# Tuning a nanobody against a bacterial SCP2 domain-containing protein

The starting design is a 116-residue nanobody that sits against an aspartate-rich, largely helical face of a bacterial SCP2 domain-containing protein. All structures and binding effects here are computed, and none comes from an experiment.

Target sequence: MASITHDLIEIAYKRFVEELPALEKLRLVARLELRGRGDVQVFRVSAPGPEISKGEPEDSRIEISVPRADFNDLADADLEHWHAAFEHGVVRVGGDPGVIRLLGGVIAKHEARTKLKKGR

Starting nanobody: EVQLVESGGGLVQAGGSLRLSCAASGSDFSLSPVGWYRQAPGKQRVVVASIFSSSRIYYSNSVKGRFTISRDNAKNTVYLQMNSLKPEDTAVYYCWLRDKSRRSYWGQGTQVTVSS

This is the structural model for those sequences.
């Protein structure tokens, strides 16, 4: 049986891919760290799929760290909330600098495209 | 069922202030994520400010420093204090709430018009 956390990760993944289909083409593996009170849960999340497993990945190129309570709030939130959470330092992103830059570019292009298309 | 009723919109000159209120009923308001979205003519509805269950507050960059979201759980009400208003803030403002089942609810909207 899937855990509640596993279900939330799947929801978040689907939300990102629906808004940013290009992310699945990158075939990224992420280390997701959920910080709790006195403990940390770590997951391997890979595209496409998602494939989700608990534990330290050996093959991740990007690391995402979020407090568990904030992750529960953000899991099905729109990308604007995720971006704001990153800007506020709540969502921390690390790993390969080139991959981080690529992801930032994909997100920025999506935000610009969405505003221009709907505004016109 | 959940009902959200916005008030406080209107016409104001640039540089002015407005305070929006949203009364919630039919939900367990305490700790529910709440927020304000806005939709300008011909544009997509976008987030302005929100308070999540963690009590974390988020602002869009366009309003940060000018708008303040707050909630009063005793009155089941969420507020948006809007200062230093600009013509670009002209939009219909919608109250938003997410219940325990992660379903979103929206008010009917309140018009804010900022003239130069």
């Amino acid at each position: 049986m899937a855990s509640i956390t596993h279900d939330l990760i799947e929801i978040a993944y689907k939300r990102f891919v629906e808004e940013l289909p290009a992310l699945e083409k990158l075939r990224l593996v992420a280390r997701l760290e959920l910080r709790g009170r006195g403990d940390v849960q770590v997951f391997r999340v890979s595209a496409p799929g998602p494939e989700i497993s608990k534990g330290e990945p050996e093959d991740s190129r990007i690391e995402i760290s979020v407090p568990r309570a904030d992750f529960n709030d953000l899991a099905d939130a729109d990308l604007e909330h995720w971006h704001a959470a990153f800007e506020h330092g709540v969502v921390r992103v690390g790993g390969d600098p080139g991959v981080i830059r690529l992801l930032g570019g994909v997100i920025a292009k999506h935000e610009a495209r969405t505003k221009l298309k709907k505004g016109r | 069922e959940v009902q959200l009723v916005e008030s406080g919109g209107g016409l104001v000159q640039a540089g002015g202030s407005l305070r929006l209120s949203c009364a919630a009923s039919g939900s367990d308001f305490s700790l529910s994520p709440v927020g304000w979205y806005r939709q300008a003519p011909g544009k997509q509805r976008v987030v302005v400010a929100s308070i999540f269950s963690s009590s974390r507050i988020y602002y869009s960059n366009s309003v940060k420093g000018r708008f303040t979201i707050s909630r009063d759980n005793a009155k089941n009400t969420v507020y948006l204090q809007m200062n230093s208003l600009k013509p670009e803030d002209t939009a219909v403002y919608y109250c938003w709430l997410r219940d325990k089942s992660r379903r979103s609810y929206w008010g009917q909207g309140t018009q804010v018009t900022v003239s130069s």

Numbering runs sequentially along each chain. In CDR2, S53 and S54 hydrogen-bond to target D73, while S54 and R56 engage target D70. Binder S50, F52 and Y58 gather around target H81. From CDR3, R98 and R102 form salt bridges with target D76. Every change below is made in the nanobody.

## 1. L31S+F52L

This variant is predicted to bind worse than the start. Binder F52 lies against target D73, A77 and H81, whereas the smaller leucine reaches only D73. Binder S54 also loses its hydrogen bond to target D70. Position 31, in CDR1, makes no lasting contact either way, so the lost ring is the likelier cause.

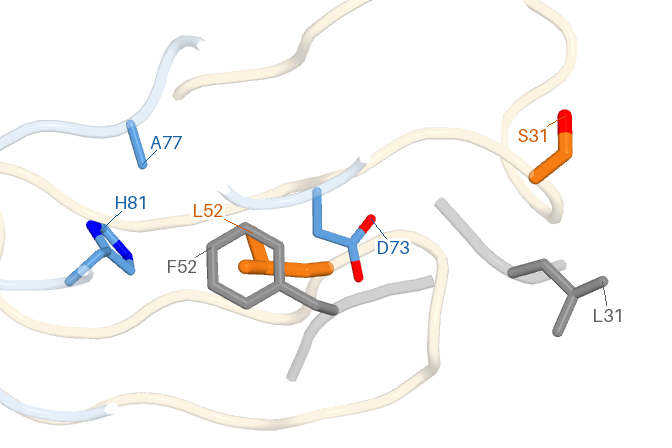
F52L and L31S near target D73, A77 and H81, with old side chains gray, new ones orange and target residues blue. Each close-up shows one of several predicted models, with close polar atoms joined by dashes; the text follows the consensus of the predictions, so the two can differ.

## 2. S53Q+S54Q

Predicted affinity falls. Binder Q53 keeps the backbone hydrogen bond to target D73 but loses the side-chain one, and Q54 lets go of both D70 and D73. Glutamine can donate hydrogen bonds, but it is probably too long for a loop lying this close to the carboxylates.

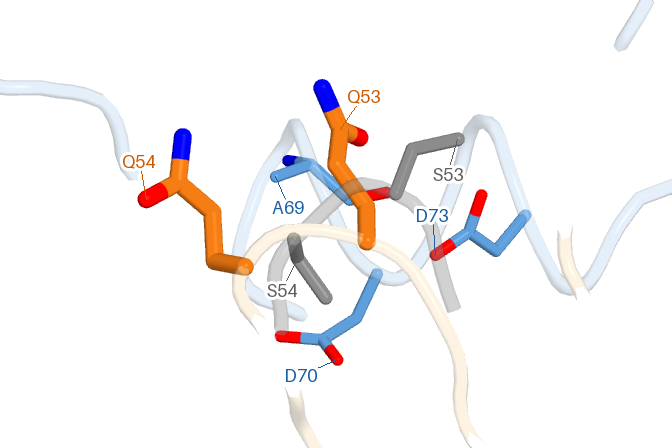
S54Q and S53Q with target A69, D70 and D73.

## 3. S53R+R56Y+R98Y

The result is far inferior by the score, and the nanobody cannot be placed reliably. The tyrosines remove salt bridges to target D70 and D76, while arginine replaces the small serine bonded to target D73. Any of these could be responsible.

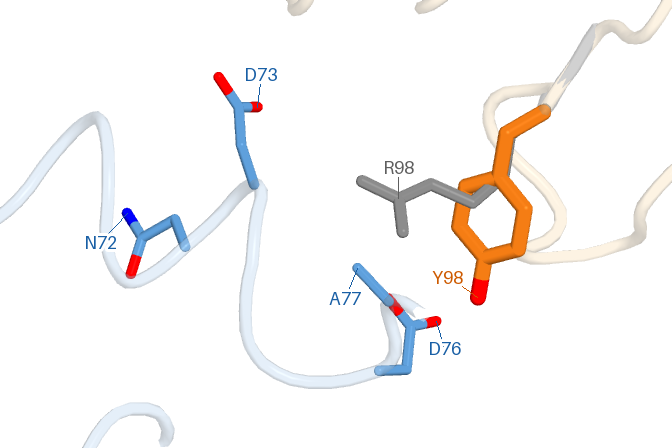
R98Y overlaid on the earlier design's pose, with target N72, D73, D76 and A77.

## 4. S50K+S54T+I57R

Predicted affinity drops sharply, leaving no dependable binding pose. In CDR2, a long lysine replaces the serine bonded to target H81, and threonine adds a methyl group beside target D70 and D73. Binder I57 only grazes target H88, so crowding at the serine sites is a plausible explanation.

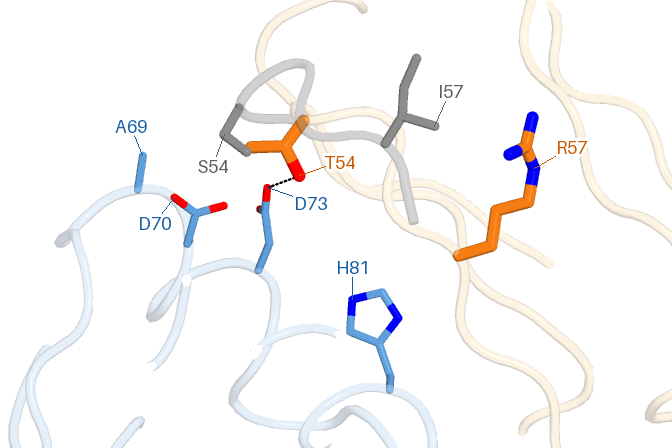
S54T and I57R with target A69, D70, D73 and H81.

## 5. R56F+R102Y

This pair is predicted to bind much worse, and its placement is uncertain. Aromatic rings might cover target V90 and L8, as the arginines do, but they cannot replace the salt bridges to target D70 and D76. Losing both charges against an acidic surface may be too costly.

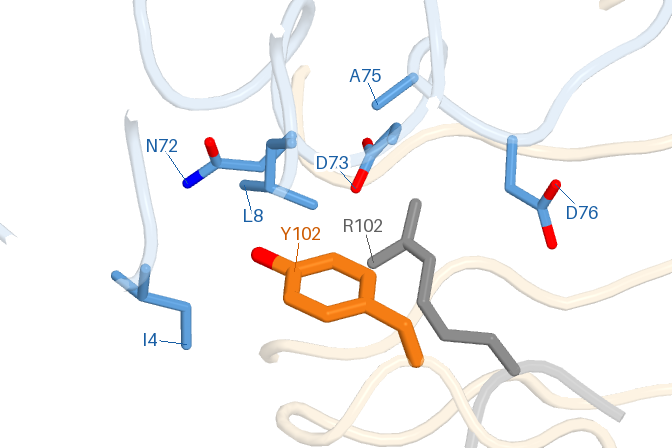
R102Y with target I4, L8, N72, D73, A75 and D76.

## 6. S50Q+R56N

Predicted affinity falls steeply, with no trustworthy complex to inspect. Glutamine lengthens the side chain facing target H81, and asparagine gives up the salt bridge to target D70. Both are polar, but polarity alone does not guarantee a fit. Their effects cannot be separated here.

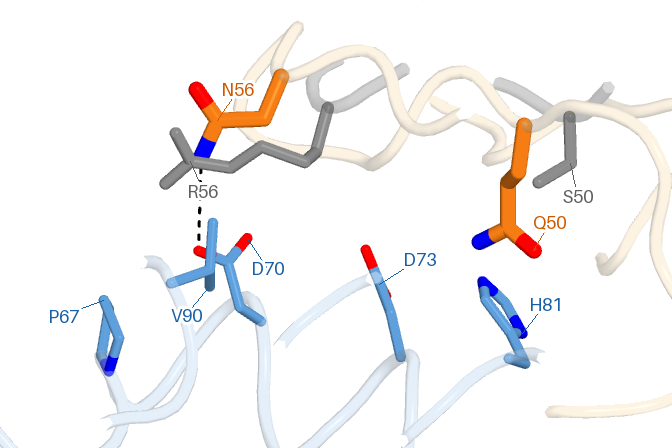
R56N and S50Q with target P67, D70, D73, H81 and V90.

## 7. I57P+Y58D

By the score this variant is far inferior, and it finds no convincing pose. Binder Y58 covers target L74, H81, A84 and A85, a mostly nonpolar patch where burying aspartate should be expensive. Proline may also distort the neighbouring CDR2 backbone.

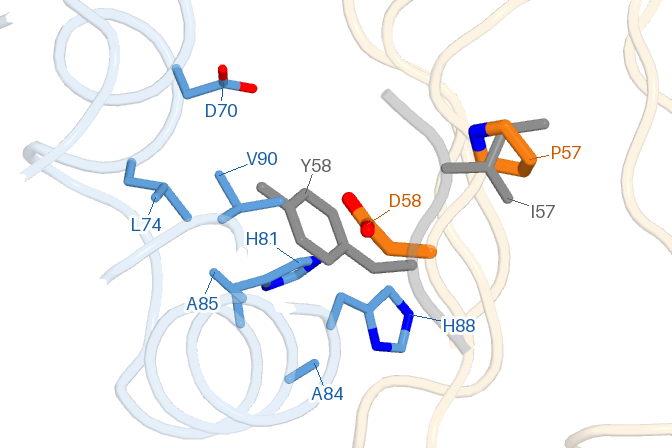
Y58D and I57P overlaid on the earlier design's pose, with target D70, L74, H81, A84, A85, H88 and V90.

## 8. S50Y+R98Y

Much worse binding is predicted, and the docking is unreliable. One tyrosine adds bulk against target H81. The other removes the arginine that pairs with target D76 and hydrogen-bonds to the backbone of D73. The starting design remains the current lead.

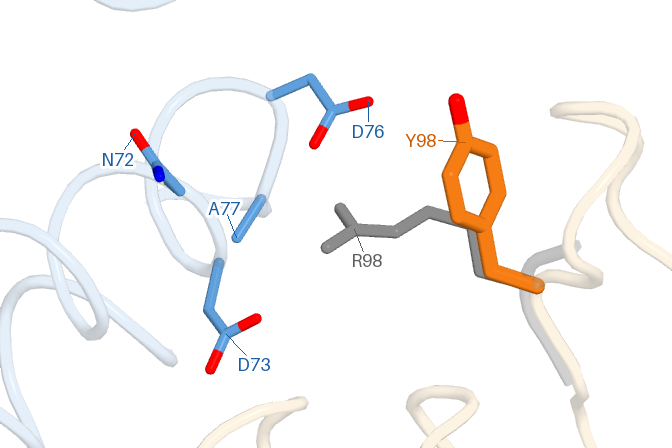
R98Y overlaid on the earlier design's pose, with target N72, D73, D76 and A77.

## 9. Y58M+R98K

Predicted affinity rises, and this variant becomes the current lead. Binder M58 keeps contact with target A84 and A85 and reaches H88, giving up L74 and H81. Binder K98 preserves the salt bridge to target D76 without arginine's hydrogen bond to the D73 backbone. Binder S54 also releases target D73.

Flexible methionine may suit the nonpolar patch better, but the contacts do not clearly explain the gain, and neither change is tested alone.

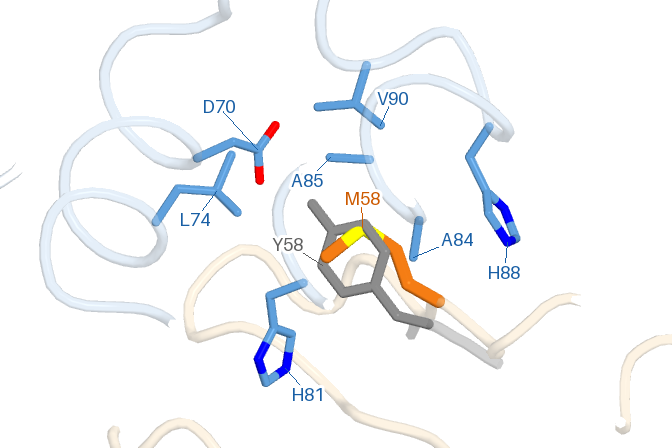
Y58M with target D70, L74, H81, A84, A85, H88 and V90.

## 10. S50R+F52V+S53G

Against the new lead, predicted affinity falls a long way and the pose becomes uncertain. Arginine may crowd target H81. Valine probably cannot cover target D70, D73, L74 and H81 as binder F52 now does, and glycine removes the hydroxyl bonded to D73.

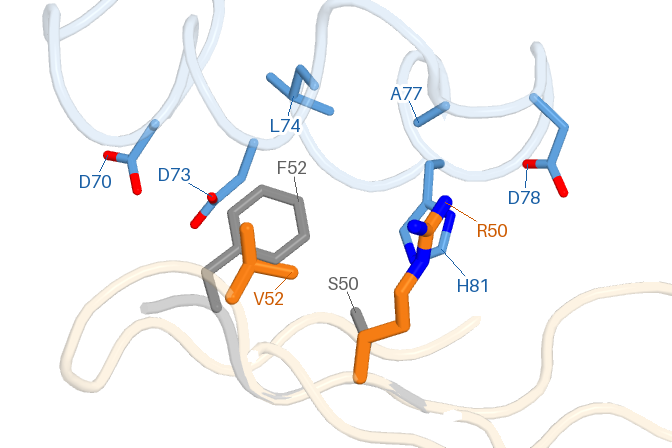
F52V and S50R overlaid on the earlier design's pose, with target D70, D73, L74, A77, D78 and H81.

## 11. S53F+M58D+K98R

This combination is predicted to bind far worse, with no settled orientation. K98R merely restores the starting residue, so suspicion falls on the other changes. Phenylalanine has no side-chain donor for target D73, and aspartate again brings charge to the patch around target A84 and A85.

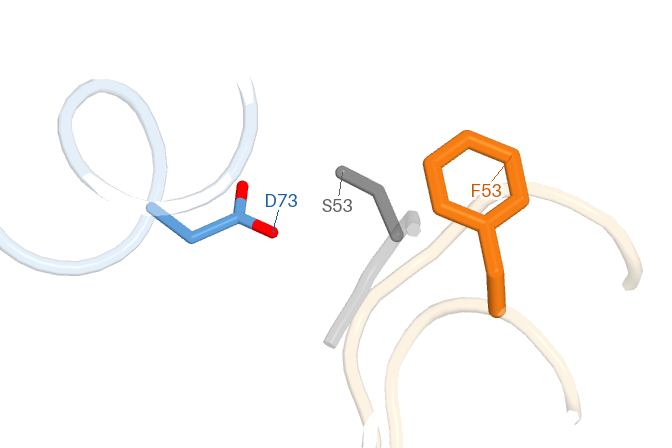
S53F overlaid on the earlier design's pose, with target D73.

## 12. L31S+F52L

This time the pair is superior by the score, and it is carried forward. Binder L52 touches target D70, D73 and L74, losing only H81, and binder P33 gains contact with D73. Position 31 still has no lasting contact. The gain comes despite binder R102 losing its salt bridge to target D76 and its hydrogen bond to the N72 backbone.

The only sequence difference from variant 1 is Y58M+R98K. Perhaps replacing binder Y58 leaves room for leucine to settle against target L74.

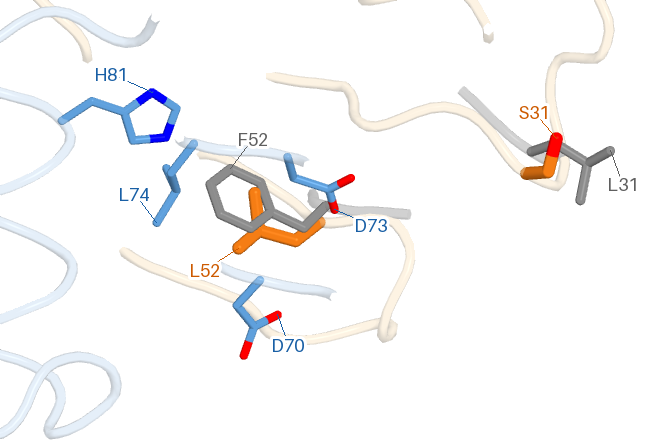
F52L and L31S with target D70, D73, L74 and H81.

## 13. S55G+R56N+S104D

The variant is predicted to bind better and takes over as the current lead. Binder N56 swaps the salt bridge to target D70 for a hydrogen bond and stays against V90. Framework K64 gains contact with target H88. Binder K98 now rests against target D73 but loses a hydrogen bond to its backbone, and binder L52 moves off D73.

Binder G55 has no lasting contact, though glycine could ease the CDR2 turn. Binder D104 sits near target D76, a pairing of like charges that offers no obvious benefit. Since R56N is tolerated here, S50Q becomes the stronger suspect in variant 6, although the backgrounds differ.

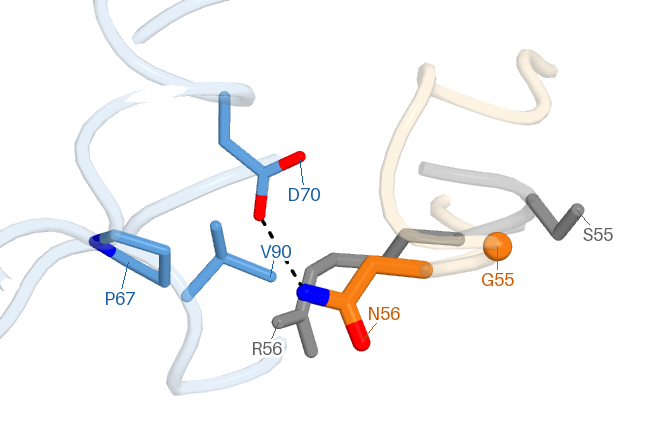
R56N and S55G with target P67, D70 and V90.

## 14. N56S+M58F

Predicted affinity falls. Binder S56 still hydrogen-bonds to target D70 but no longer reaches V90. Binder F58 gains target L74 while losing H81 and A84, which methionine covers in the current lead. Binder Y59 and K98 stop resting against target H88 and D73, respectively. Binder L52 regains target D73 and R102 regains its salt bridge to D76, apparently without compensating.

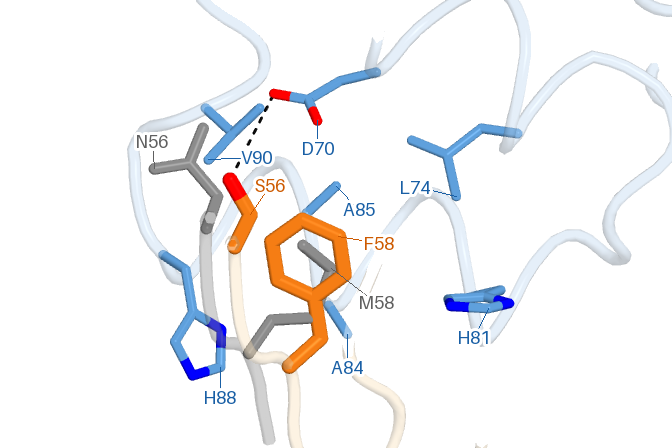
M58F and N56S with target D70, L74, H81, A84, A85, H88 and V90.

## 15. P33L+L52A+K98L

The variant is far inferior by the score and cannot be docked with confidence. Leucine replaces the compact CDR1 proline against target D73, and alanine likely leaves a gap beside target D70 and L74. K98L removes the lead's remaining salt bridge to target D76.

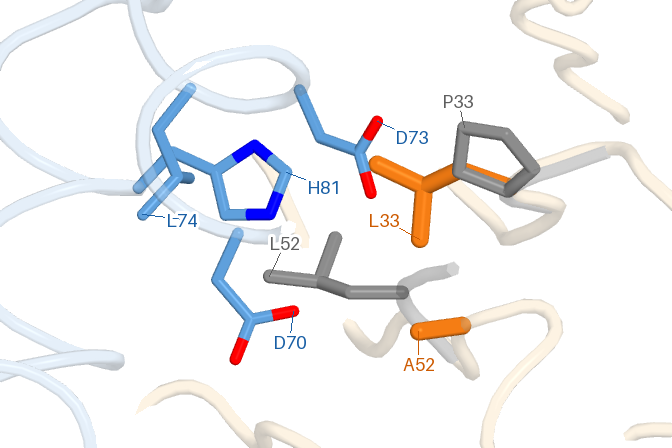
L52A and P33L overlaid on the earlier design's pose, with target D70, D73, L74 and H81.

## 16. Y59H+R102N

Worse binding is predicted. Binder H59 keeps the backbone hydrogen bond to target H88 but loses tyrosine's packing there. Binder R102 lies along target L8 and N72, whereas the shorter asparagine only brushes them and D76. Binder S53 picks up target A69, but the lost packing probably matters more.

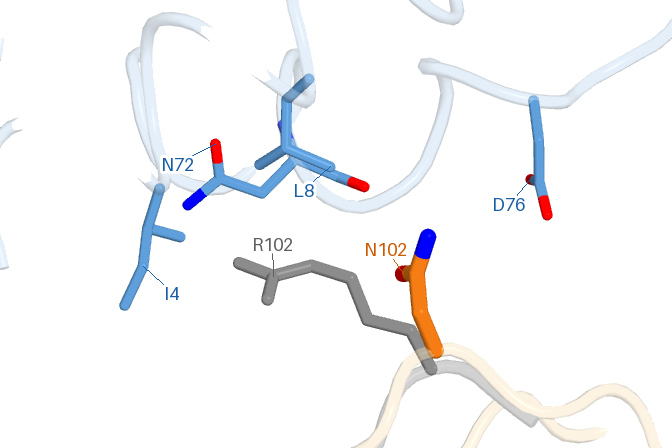
R102N with target I4, L8, N72 and D76.

## 17. L52H+R102L

Predicted affinity falls heavily, and no reliable pose emerges. Histidine puts a polar ring where binder L52 meets target D70 and L74. Leucine at 102 could suit target L8, but it lacks arginine's reach and its positive charge near the acidic surface.

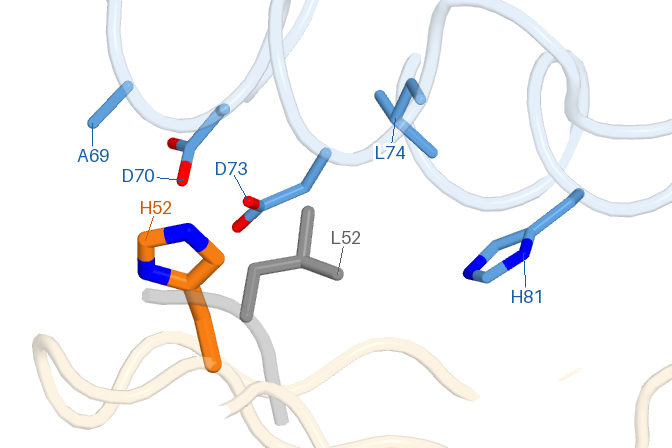
L52H overlaid on the earlier design's pose, with target A69, D70, D73, L74 and H81.

## 18. S54D+R102S

This variant is predicted to bind much worse, with its position on the target unresolved. Binder S54 hydrogen-bonds to target D70, which an aspartate would probably repel. Serine at 102 is likely too short to reach target L8 and N72.

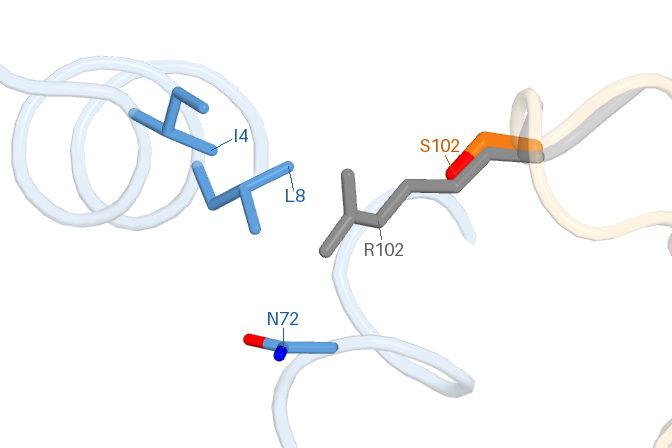
R102S overlaid on the earlier design's pose, with target I4, L8 and N72.

## What this target wants from a binder

The best design is variant 13, which carries L31S+F52L+S55G+R56N+Y58M+R98K+S104D. It is predicted to bind far better than the start, and its modelled interface is confident.

Final nanobody: EVQLVESGGGLVQAGGSLRLSCAASGSDFSSSPVGWYRQAPGKQRVVVASILSSGNIMYSNSVKGRFTISRDNAKNTVYLQMNSLKPEDTAVYYCWLKDKSRRDYWGQGTQVTVSS

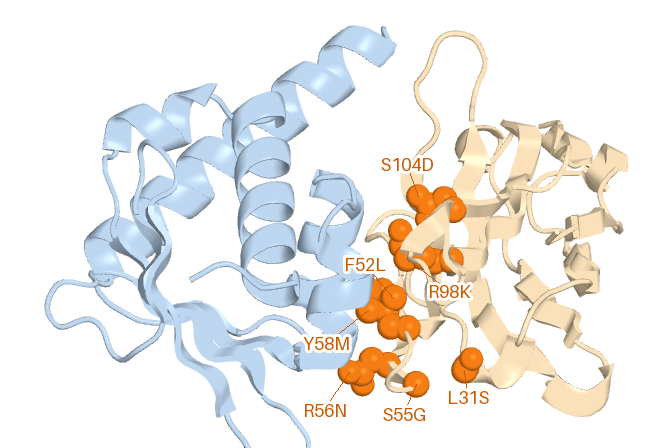
The whole final complex, with the target pale blue, the binder pale orange and side chains that differ from the start as orange spheres.

Because the changes come in groups, the preferences at single positions are inferences. The predictions favor small hydrogen-bonding side chains in CDR2: binder S50 at target H81, S53 at D73, and S54 and N56 at D70. Every variant that replaces serine 50, 53 or 54 fares worse.

Beside these, the predictions favor flexible nonpolar side chains. Binder M58 spreads over target H81, A84, A85, H88 and V90. Binder L52 meets target D70 and L74, though its variant improves only with M58 and K98 present. Binder Y59 and K64 flank target H88, and Y37, V47 and W96 help surround H81.

In CDR3, the predictions favor a positive charge at 98 facing target D76, and a long arginine at 102 along target L8 and N72, even without its salt bridge. They argue against extra bulk at the CDR2 serines, aspartate at binder 54 or 58, side chains smaller than leucine at 52, and neutral replacements at 98 or 102.